# Mutational analysis of a nanobody designed against a Sphingorhabdus UPF0235 protein

The target was the UPF0235 protein EUU25_02795 from Sphingorhabdus, possibly a single domain of it: MSAAPSTQDIIALLNVEEEIRLRVVPGAKVERLAIENASLKIWIRTAPEDGKANKAVISLLAKTLKLPKGAVTIISGHTSRDKRVRITLI

The starting binder was a nanobody (VHH) of 118 residues: EVQLLESGGGEVQPGGSLRLSCAASGFTISSGNDHWYRQAPGKQREWVSTITPGGTTYYAESVKGRFTISRDNAKNTLYLQMSSLRAEDTAVYYCARPSSAGGSTRVWGQGTLVTVKP

Predicted complex (target, then binder):
């Protein structure tokens, strides 16, 4: 079982466009993050309804990285469990 | 001509120090994050460090405590001070700085080679 990733471990996944690929696991009992195969996996409590799941992903990432929610933007995959997200460090 | 020019690379022994510079030419750096990346032979480019417009700094775990990113706004120059260098730090180092020139939001340099002798 992997330990929770550090802020630096997550930032290291950002590509040159300041984007990260991630996989969402909706409907989980506990929210958490893990790094698997150089990719971020995110468990959220929210059901797989697109709008609610996307807000939960943004909120969890922003909280984990200590960024405002506006610094986290879903670029693609709004209706998919596989998402591309832009993260602007401040 | 729009370009970023990295300099300051070279050969050093383990434990040595180098200071890399990244100067902008032919364009005005726009507001945004400045980055250093590196690419070792046969490996993917990896993130090293970031400095924000407000001066907040971030470092990859592998370089934290050994590298310091800084910026001199008067000289329009980005720096990376590298200390306690190790063989695994051998790579071509690239800077990336924000630009509104052309169709790109970020400009990259050609890279400067850092070799830490085994």
């Amino acid at each position: 079982m992997s330990a929770a990733p550090s802020t630096q471990d997550i930032i290291a996944l950002l590509n040159v466009e300041e984007e990260i690929r991630l996989r969402v696991v909706p409907g989980a009992k506990v929210e958490r993050l893990a790094i698997e195969n150089a990719s971020l996996k995110i468990w959220i409590r929210t059901a797989p309804e697109d709008g609610k799941a996307n807000k939960a992903v943004i909120s969890l990432l922003a909280k984990t990285l200590k960024l405002p929610k506006g610094a986290v933007t879903i670029i693609s995959g709004h209706t998919s469990r596989d998402k591309r997200v832009r993260i602007t460090l401040i | 001509e729009v370009q970023l020019l990295e300099s300051g690379g070279g050969e050093v022994q383990p434990g040595g120090s180098l200071r890399l510079s990244c100067a902008a030419s032919g364009f005005t750096i726009s507001s945004g994050n400045d980055h250093w990346y590196r690419q070792a032979p046969g490996k993917q480019r990896e993130w090293v460090s970031t400095i924000t417009p407000g001066g907040t700094t971030y470092y990859a775990e592998s370089v934290k405590g050994r590298f310091t990113i800084s910026r001199d706004n008067a000289k329009n120059t980005l720096y990376l001070q590298m200390s306690s260098l190790r063989a695994e730090d051998t790579a071509v180092y690239y800077c990336a700085r924000p630009s509104s020139a052309g169709g790109s939001t970020r400009v990259w340099g050609q890279g400067t080679l850092v070799t830490v002798k085994p």

The site comprised target residues Ile11 and Ala12 on a helix, the loop around Val16, Glu18 on a strand, and the C-terminal Leu89 and Ile90. From the nanobody framework, Trp47 lay against Ile11 and Ala12, while Tyr37 and Trp108 met Val16. In the second complementarity-determining region (CDR2), Thr50, Thr52 and Thr56 covered the two terminal residues, and Tyr58 packed against Ile11 and Leu89 while hydrogen bonding to the Ile90 backbone. Target Glu18 formed a hydrogen bond with His35 of CDR1 and a salt bridge with Arg106 of CDR3.

All structures and binding effects described here were predicted by computation, and none was measured. Residues were numbered sequentially along each chain rather than by an antibody scheme. Every mutation was in the binder, and each candidate was built from and compared with the best design so far.

1. H35N in CDR1 and T52Y in CDR2 were together predicted to be strongly deleterious. His35 had hydrogen bonded to target Glu18, and Thr52 had rested against target Leu89 and Ile90. The candidate could not be placed reliably, so its new contacts were unknown. The shorter asparagine may have fallen short of the glutamate, or the tyrosine may have crowded the target's C-terminus.

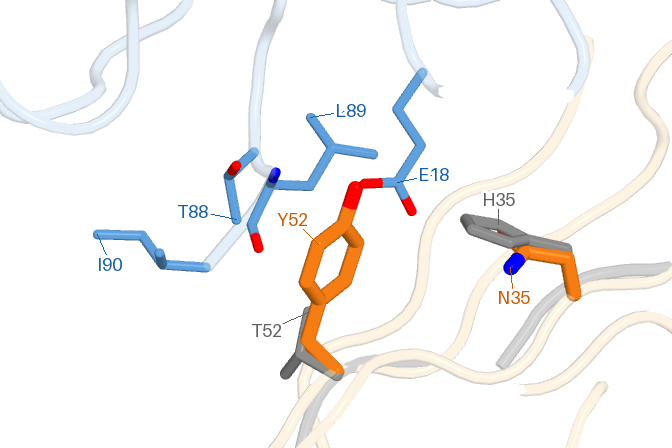
H35N and T52Y laid onto the earlier pose, with old side chains in gray, new ones in orange, and target Glu18, Thr88, Leu89 and Ile90 in blue. These views use one predicted model apiece and draw its polar contacts as dashes; only those that persist from model to model count as bonds in the text.

2. With S100T and R106S in CDR3, predicted binding was stronger. Position 106 exchanged its salt bridge to target Glu18 for packing against Val16, while position 100 had no stable contact before or after. Binder Pro98 gained packing against target Glu17, and binder Ser99 a backbone hydrogen bond to it. Removing the long arginine may have let CDR3 settle against the target loop, although neither mutation was tested alone. Both were carried forward.

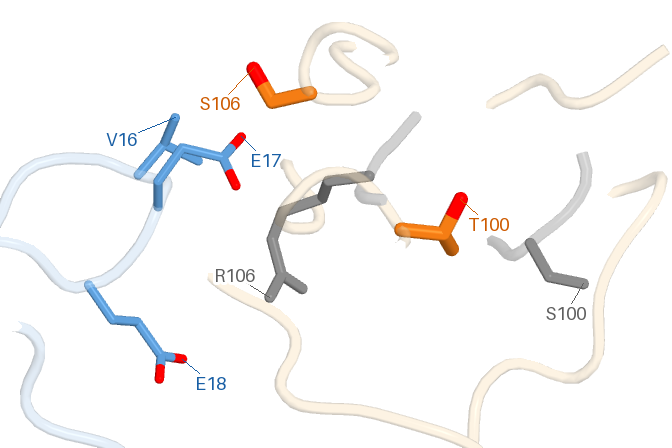
R106S and S100T with target Val16, Glu17 and Glu18.

3. P98E in CDR3 made predicted binding much weaker. The proline had lain against target Glu17 and Glu18, and no dependable arrangement emerged with glutamate in its place. A further carboxylate beside two acidic residues would plausibly be repelled, and the loop also lost the backbone restraint that proline provides.

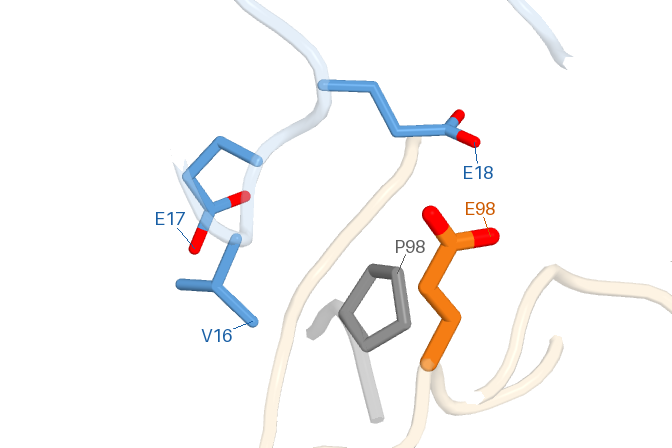
P98E with target Val16, Glu17 and Glu18.

4. The CDR3 pair P98R and T105E caused the modelled interface to deteriorate sharply, leaving the binding geometry uncertain. Pro98 had contacted target Glu17 and Glu18, whereas Thr105 had only grazed Glu17. Arginine would ordinarily complement these acids, but the glutamate at 105 brought an opposing influence in its negative charge. The two effects could not be separated here.

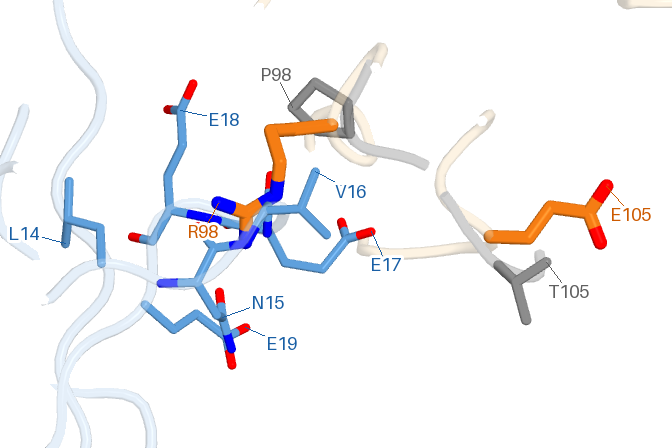
P98R and T105E superposed on the earlier pose, with target Leu14 through Glu19.

5. P98I alone was predicted to be highly deleterious. The proline's packing against target Glu17 and Glu18 gave way to a complex too uncertain to interpret. Since isoleucine adds no charge, its branched, nonpolar side chain may have suited this polar patch poorly or altered the shape of CDR3.

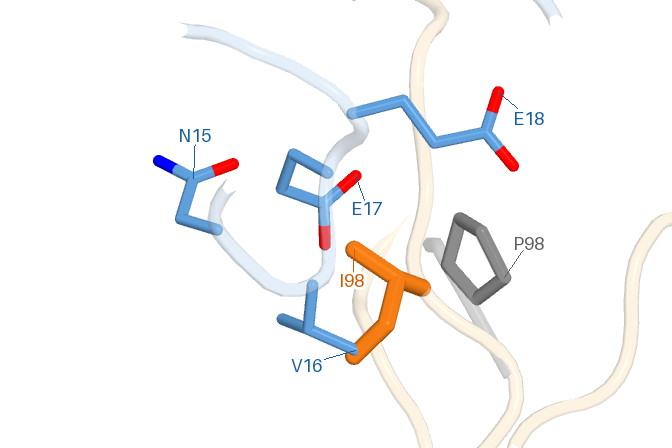
P98I laid onto the earlier pose, with target Asn15 through Glu18.

6. When R97S and S106D were combined in CDR3, predicted binding was far weaker. Ser106 had packed against target Val16, which Arg97 had touched lightly, and neither replacement could be located with confidence. Both mutations made the loop more negative, a likely disadvantage near target Glu17 and Glu18.

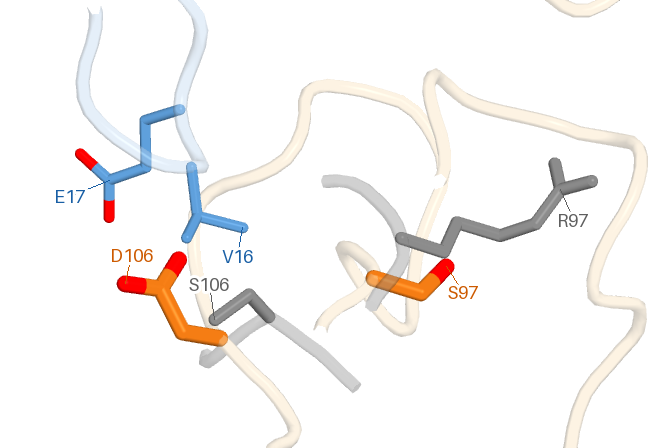
S106D and R97S with target Val16 and Glu17.

7. T56I and Y58L, both in CDR2, led to a severe deterioration of the modelled interface, with no trustworthy placement of the binder. Thr56 had contacted target Ile90, and Tyr58 had combined packing against target Ile11 and Leu89 with a hydrogen bond to the Ile90 backbone. Leucine offers neither the flat ring nor the hydroxyl, a plausible cause, although Ile56 may also have contributed.

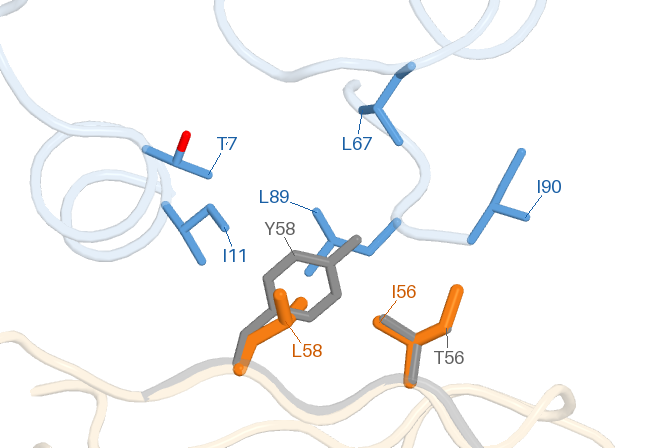
Y58L and T56I superposed on the earlier pose, with target Ile11, Leu67, Leu89 and Ile90.

8. Y58I in CDR2 with R97L in CDR3 was predicted to be markedly deleterious. The mutations removed the tyrosine that spanned target Ile11, Leu89 and Ile90, along with an arginine at the edge of target Val16. No credible bound structure resulted. Loss of the tyrosine was the more obvious explanation, but Arg97 might have mattered through its charge or its support of the loop.

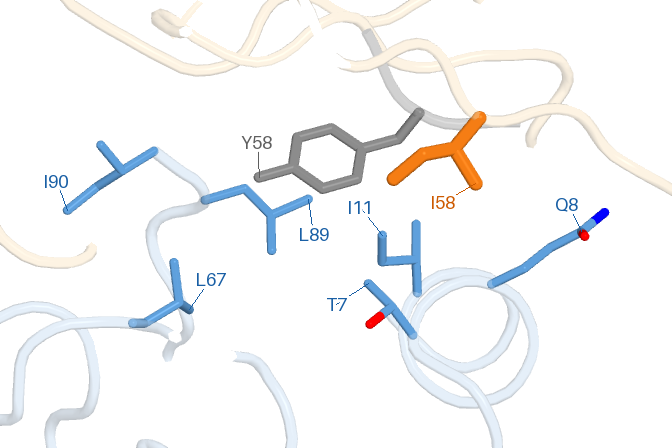
Y58I with target Gln8, Ile11, Leu67, Leu89 and Ile90.

9. Introducing P98F and S106W into CDR3 greatly weakened predicted binding. Compact residues had occupied both positions, Pro98 against target Glu17 and Glu18 and Ser106 against Val16. Two large aromatic rings may have been difficult to accommodate along this loop, although the complex was too poorly defined to show a particular clash.

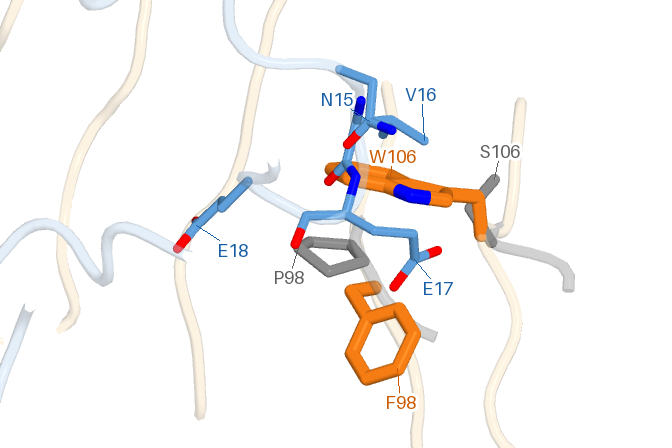
S106W and P98F laid onto the earlier pose, with target Asn15 through Glu18.

10. The CDR3 pair P98R and S99L improved the modelled interface, and both were retained. Arg98 kept the proline's contacts with target Glu17 and Glu18 and also reached target Arg86, despite their like charges. Leu99 gave up the serine's hydrogen bonds to Glu17, but binder Ser106 gained one, while binder Asn33 and His35 lost their packing against Glu18. Arginine was therefore acceptable at 98, suggesting that candidate 4 had suffered from T105E or from lacking Leu99.

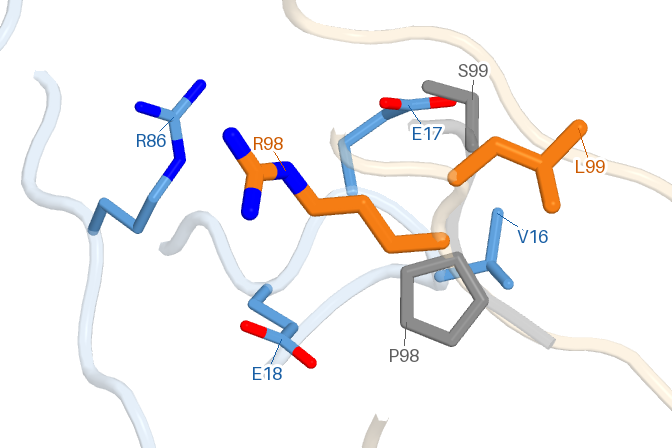
P98R and S99L with target Val16, Glu17, Glu18 and Arg86.

11. P53T in CDR2 and A101G in CDR3 were predicted to be beneficial and were carried forward. Neither position held a persistent target contact before or after. Elsewhere, target Glu18 gained a salt bridge with binder Arg98 and lost a hydrogen bond with binder Asn33. Both mutations allow more backbone freedom, so any benefit was probably indirect, through adjustment of the loops.

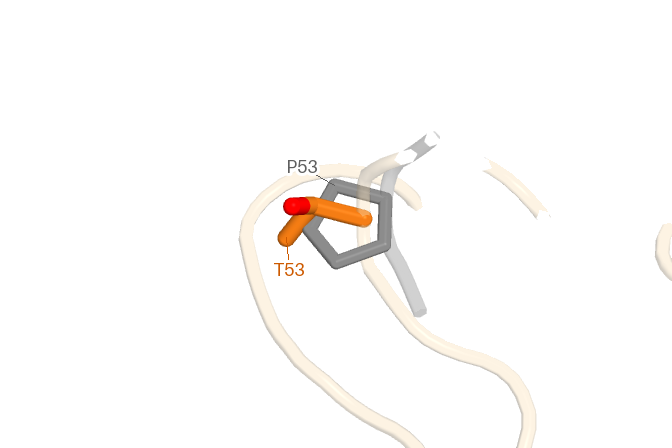
P53T, with no target residue near enough to be drawn.

12. With T56Y in CDR2 and S106N in CDR3, predicted binding became much weaker. Tyr56 turned a marginal contact with target Ile90 into packing, and Asn106 preserved the serine's interactions with target Val16 and Glu17. The losses lay elsewhere: binder Tyr37 and Thr105 lost hydrogen bonds to the Val16 backbone and to Glu17, respectively. Binder Arg98 stopped packing against Glu18, though it gained a hydrogen bond to the Glu17 backbone. The larger side chains may have disturbed their surroundings.

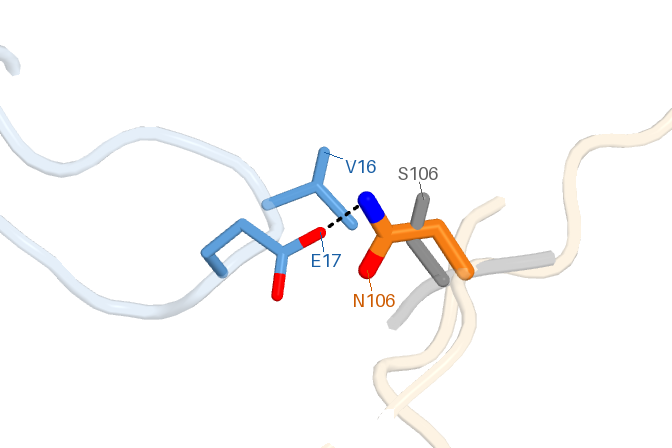
S106N with target Val16 and Glu17.

13. D34N in CDR1 strengthened predicted binding and was kept. Neither aspartate nor asparagine engaged the target steadily. Binder Arg98 nevertheless gained a backbone-to-backbone hydrogen bond with target Val16 while losing its salt bridge to Glu18, and binder Thr105 ceased packing against Glu17. This single mutation may have helped by removing a negative charge from a binder facing an acidic patch, or by repositioning CDR3.

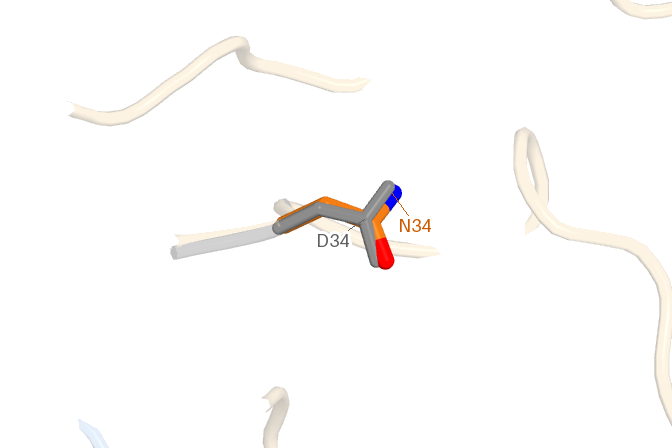
D34N, with no target residue within drawing distance.

14. T56N in CDR2 together with R98L in CDR3 was predicted to be deleterious. Asn56 maintained the contact with target Ile90 and added a hydrogen bond to its backbone. Leu98 still lay against target Glu17 and Glu18, but lacked the arginine's contact with Arg86 and its backbone bond to Val16. The losses at 98 apparently outweighed any gain at 56.

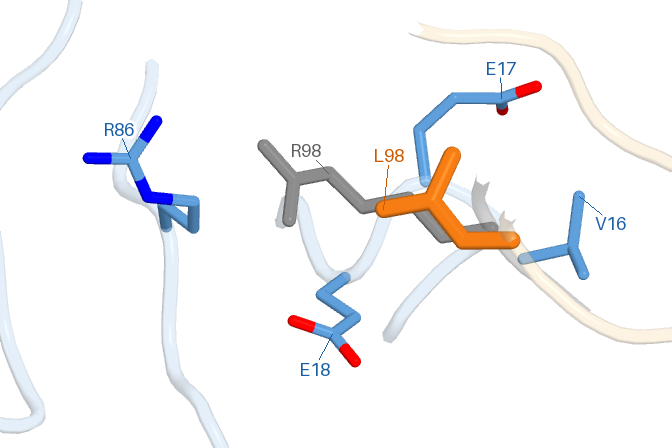
R98L with target Val16, Glu17, Glu18 and Arg86.

15. The modelled interface deteriorated greatly with T105V and S106R in CDR3. Val105 lost the threonine's faint contact with target Glu17. Arg106 packed against target Val16 and Glu17 without the serine's hydrogen bond, and the backbone bond between binder Arg98 and Val16 disappeared. New interactions of binder His35 with target Glu18, and of binder Tyr37 with the target Leu14 backbone, evidently did not compensate.

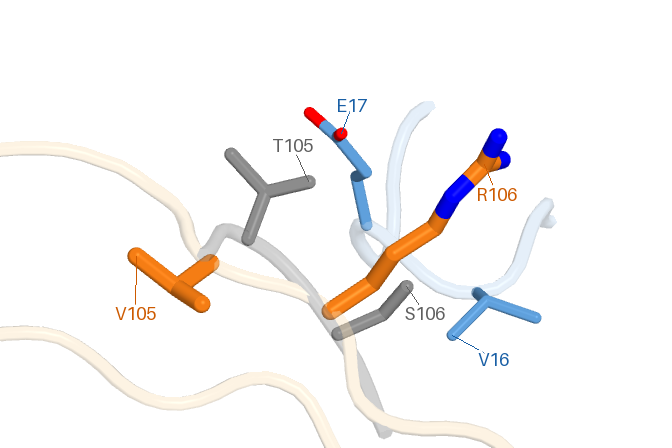
S106R and T105V with target Val16 and Glu17.

16. G32A in CDR1 and S106R in CDR3 gave far weaker predicted binding. Position 32 remained without a lasting contact. Binder Arg106 and Arg98 both formed salt bridges with target Glu18, but the serine's contacts with target Val16 and Glu17 were lost, as was the backbone bond from Arg98 to Val16. Together with candidate 15, this suggested that a close fit to the target loop mattered more than additional charge pairing.

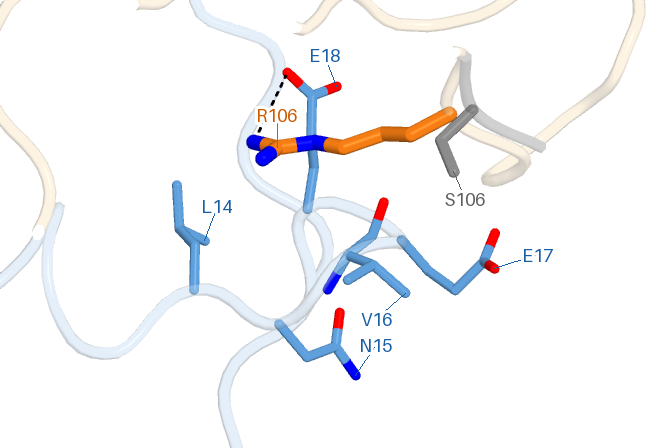
S106R, with the old binder laid onto the new pose beside target Leu14 through Glu18.

17. Y59T in CDR2 and R98S in CDR3 were predicted to be neutral and were not adopted. Position 59 only brushed target Gln8 in either form. Ser98 relinquished the arginine's interactions with target Val16, Glu18 and Arg86, but packed against and hydrogen bonded to Glu17. Binder Asn33 and His35 regained contact with Glu18, while binder Ser106 lost its packing against Val16. The new polar contacts may have balanced the losses.

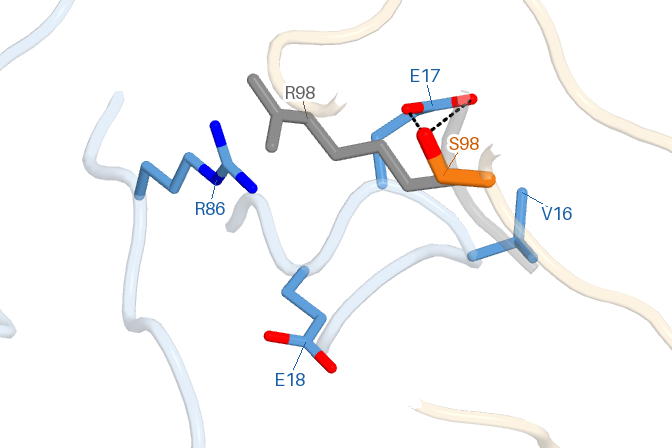
R98S with target Val16, Glu17, Glu18 and Arg86.

18. R98L on its own was predicted to be strongly deleterious. The binder shifted on the target, and of the arginine's contacts with target Val16, Glu17, Glu18 and Arg86, leucine preserved only that with Glu17. A side chain unable to hydrogen bond seemed poorly matched to this charged surface. The milder decline in candidate 14 suggested that T56N had partly offset the damage there.

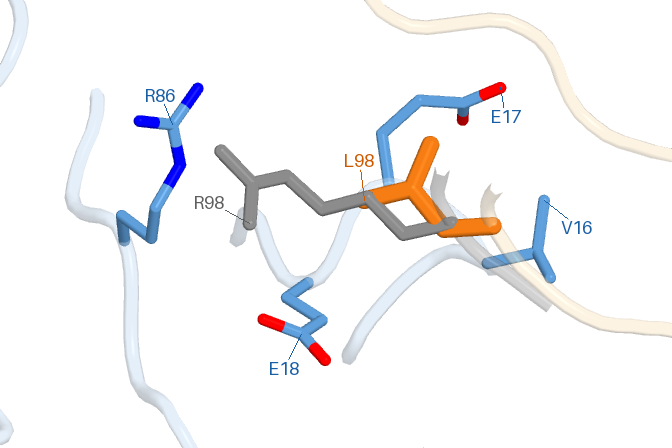
R98L beside target Val16, Glu17, Glu18 and Arg86.

19. N33I in CDR1 with Y58L in CDR2 made predicted binding much weaker, and the binder's position could not be established. Asn33 and Tyr58 had hydrogen bonded to the backbones of target Leu89 and Ile90, respectively, and the tyrosine had also packed against Ile11 and Leu89. Aliphatic side chains cannot supply such bonds, which may have loosened the hold on the target's C-terminus.

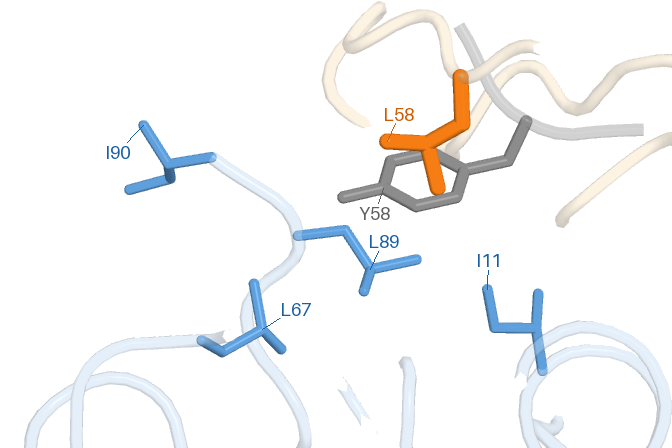
Y58L with target Ile11, Leu67, Leu89 and Ile90.

The best design overall was candidate 13, which carried D34N, P53T, P98R, S99L, S100T, A101G and R106S. Its predicted binding was far stronger than that of the starting nanobody, and its interface was modelled with confidence.

Its sequence was: EVQLLESGGGEVQPGGSLRLSCAASGFTISSGNNHWYRQAPGKQREWVSTITTGGTTYYAESVKGRFTISRDNAKNTLYLQMSSLRAEDTAVYYCARRLTGGGSTSVWGQGTLVTVKP

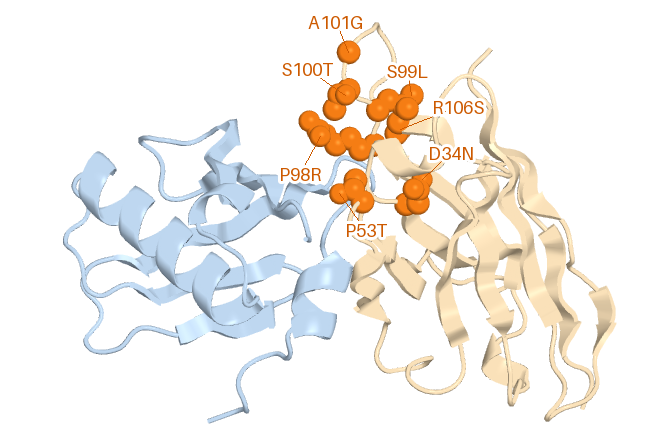
The whole final complex, with the target in pale blue, the binder in pale orange, and side chains that differ from the start as orange spheres.

Taken together, the predictions favored a binder that covered the target's hydrophobic residues and hydrogen bonded to the exposed backbone beside them. Binder Trp47 covered target Ile11 and Ala12, Trp108 met Val16, and Thr50 met Leu89, although none of these was varied. At the target's C-terminus, the favored arrangement had compact threonines at binder positions 52 and 56, a hydrogen-bonding asparagine at 33, and the ring and hydroxyl of Tyr58. Every candidate lacking that tyrosine fared much worse, though each also carried a second mutation.

Along target Val16, Glu17 and Glu18, the predictions favored a small polar serine at binder position 106 and arginine at 98, accompanied by Leu99. Serine at 98 was tolerated alongside Y59T. Away from direct contact, neutral asparagine was preferred to aspartate at 34, and Thr53 with Gly101 appeared to help indirectly. The changes to avoid, several inferred only from paired mutations, were added acidic residues in CDR3, bulky nonpolar residues at 98, larger side chains at 106, and aliphatic replacements for Tyr58. Extra salt bridges to target Glu18 brought no predicted advantage when they came at the expense of hydrogen bonds to the neighboring target loop.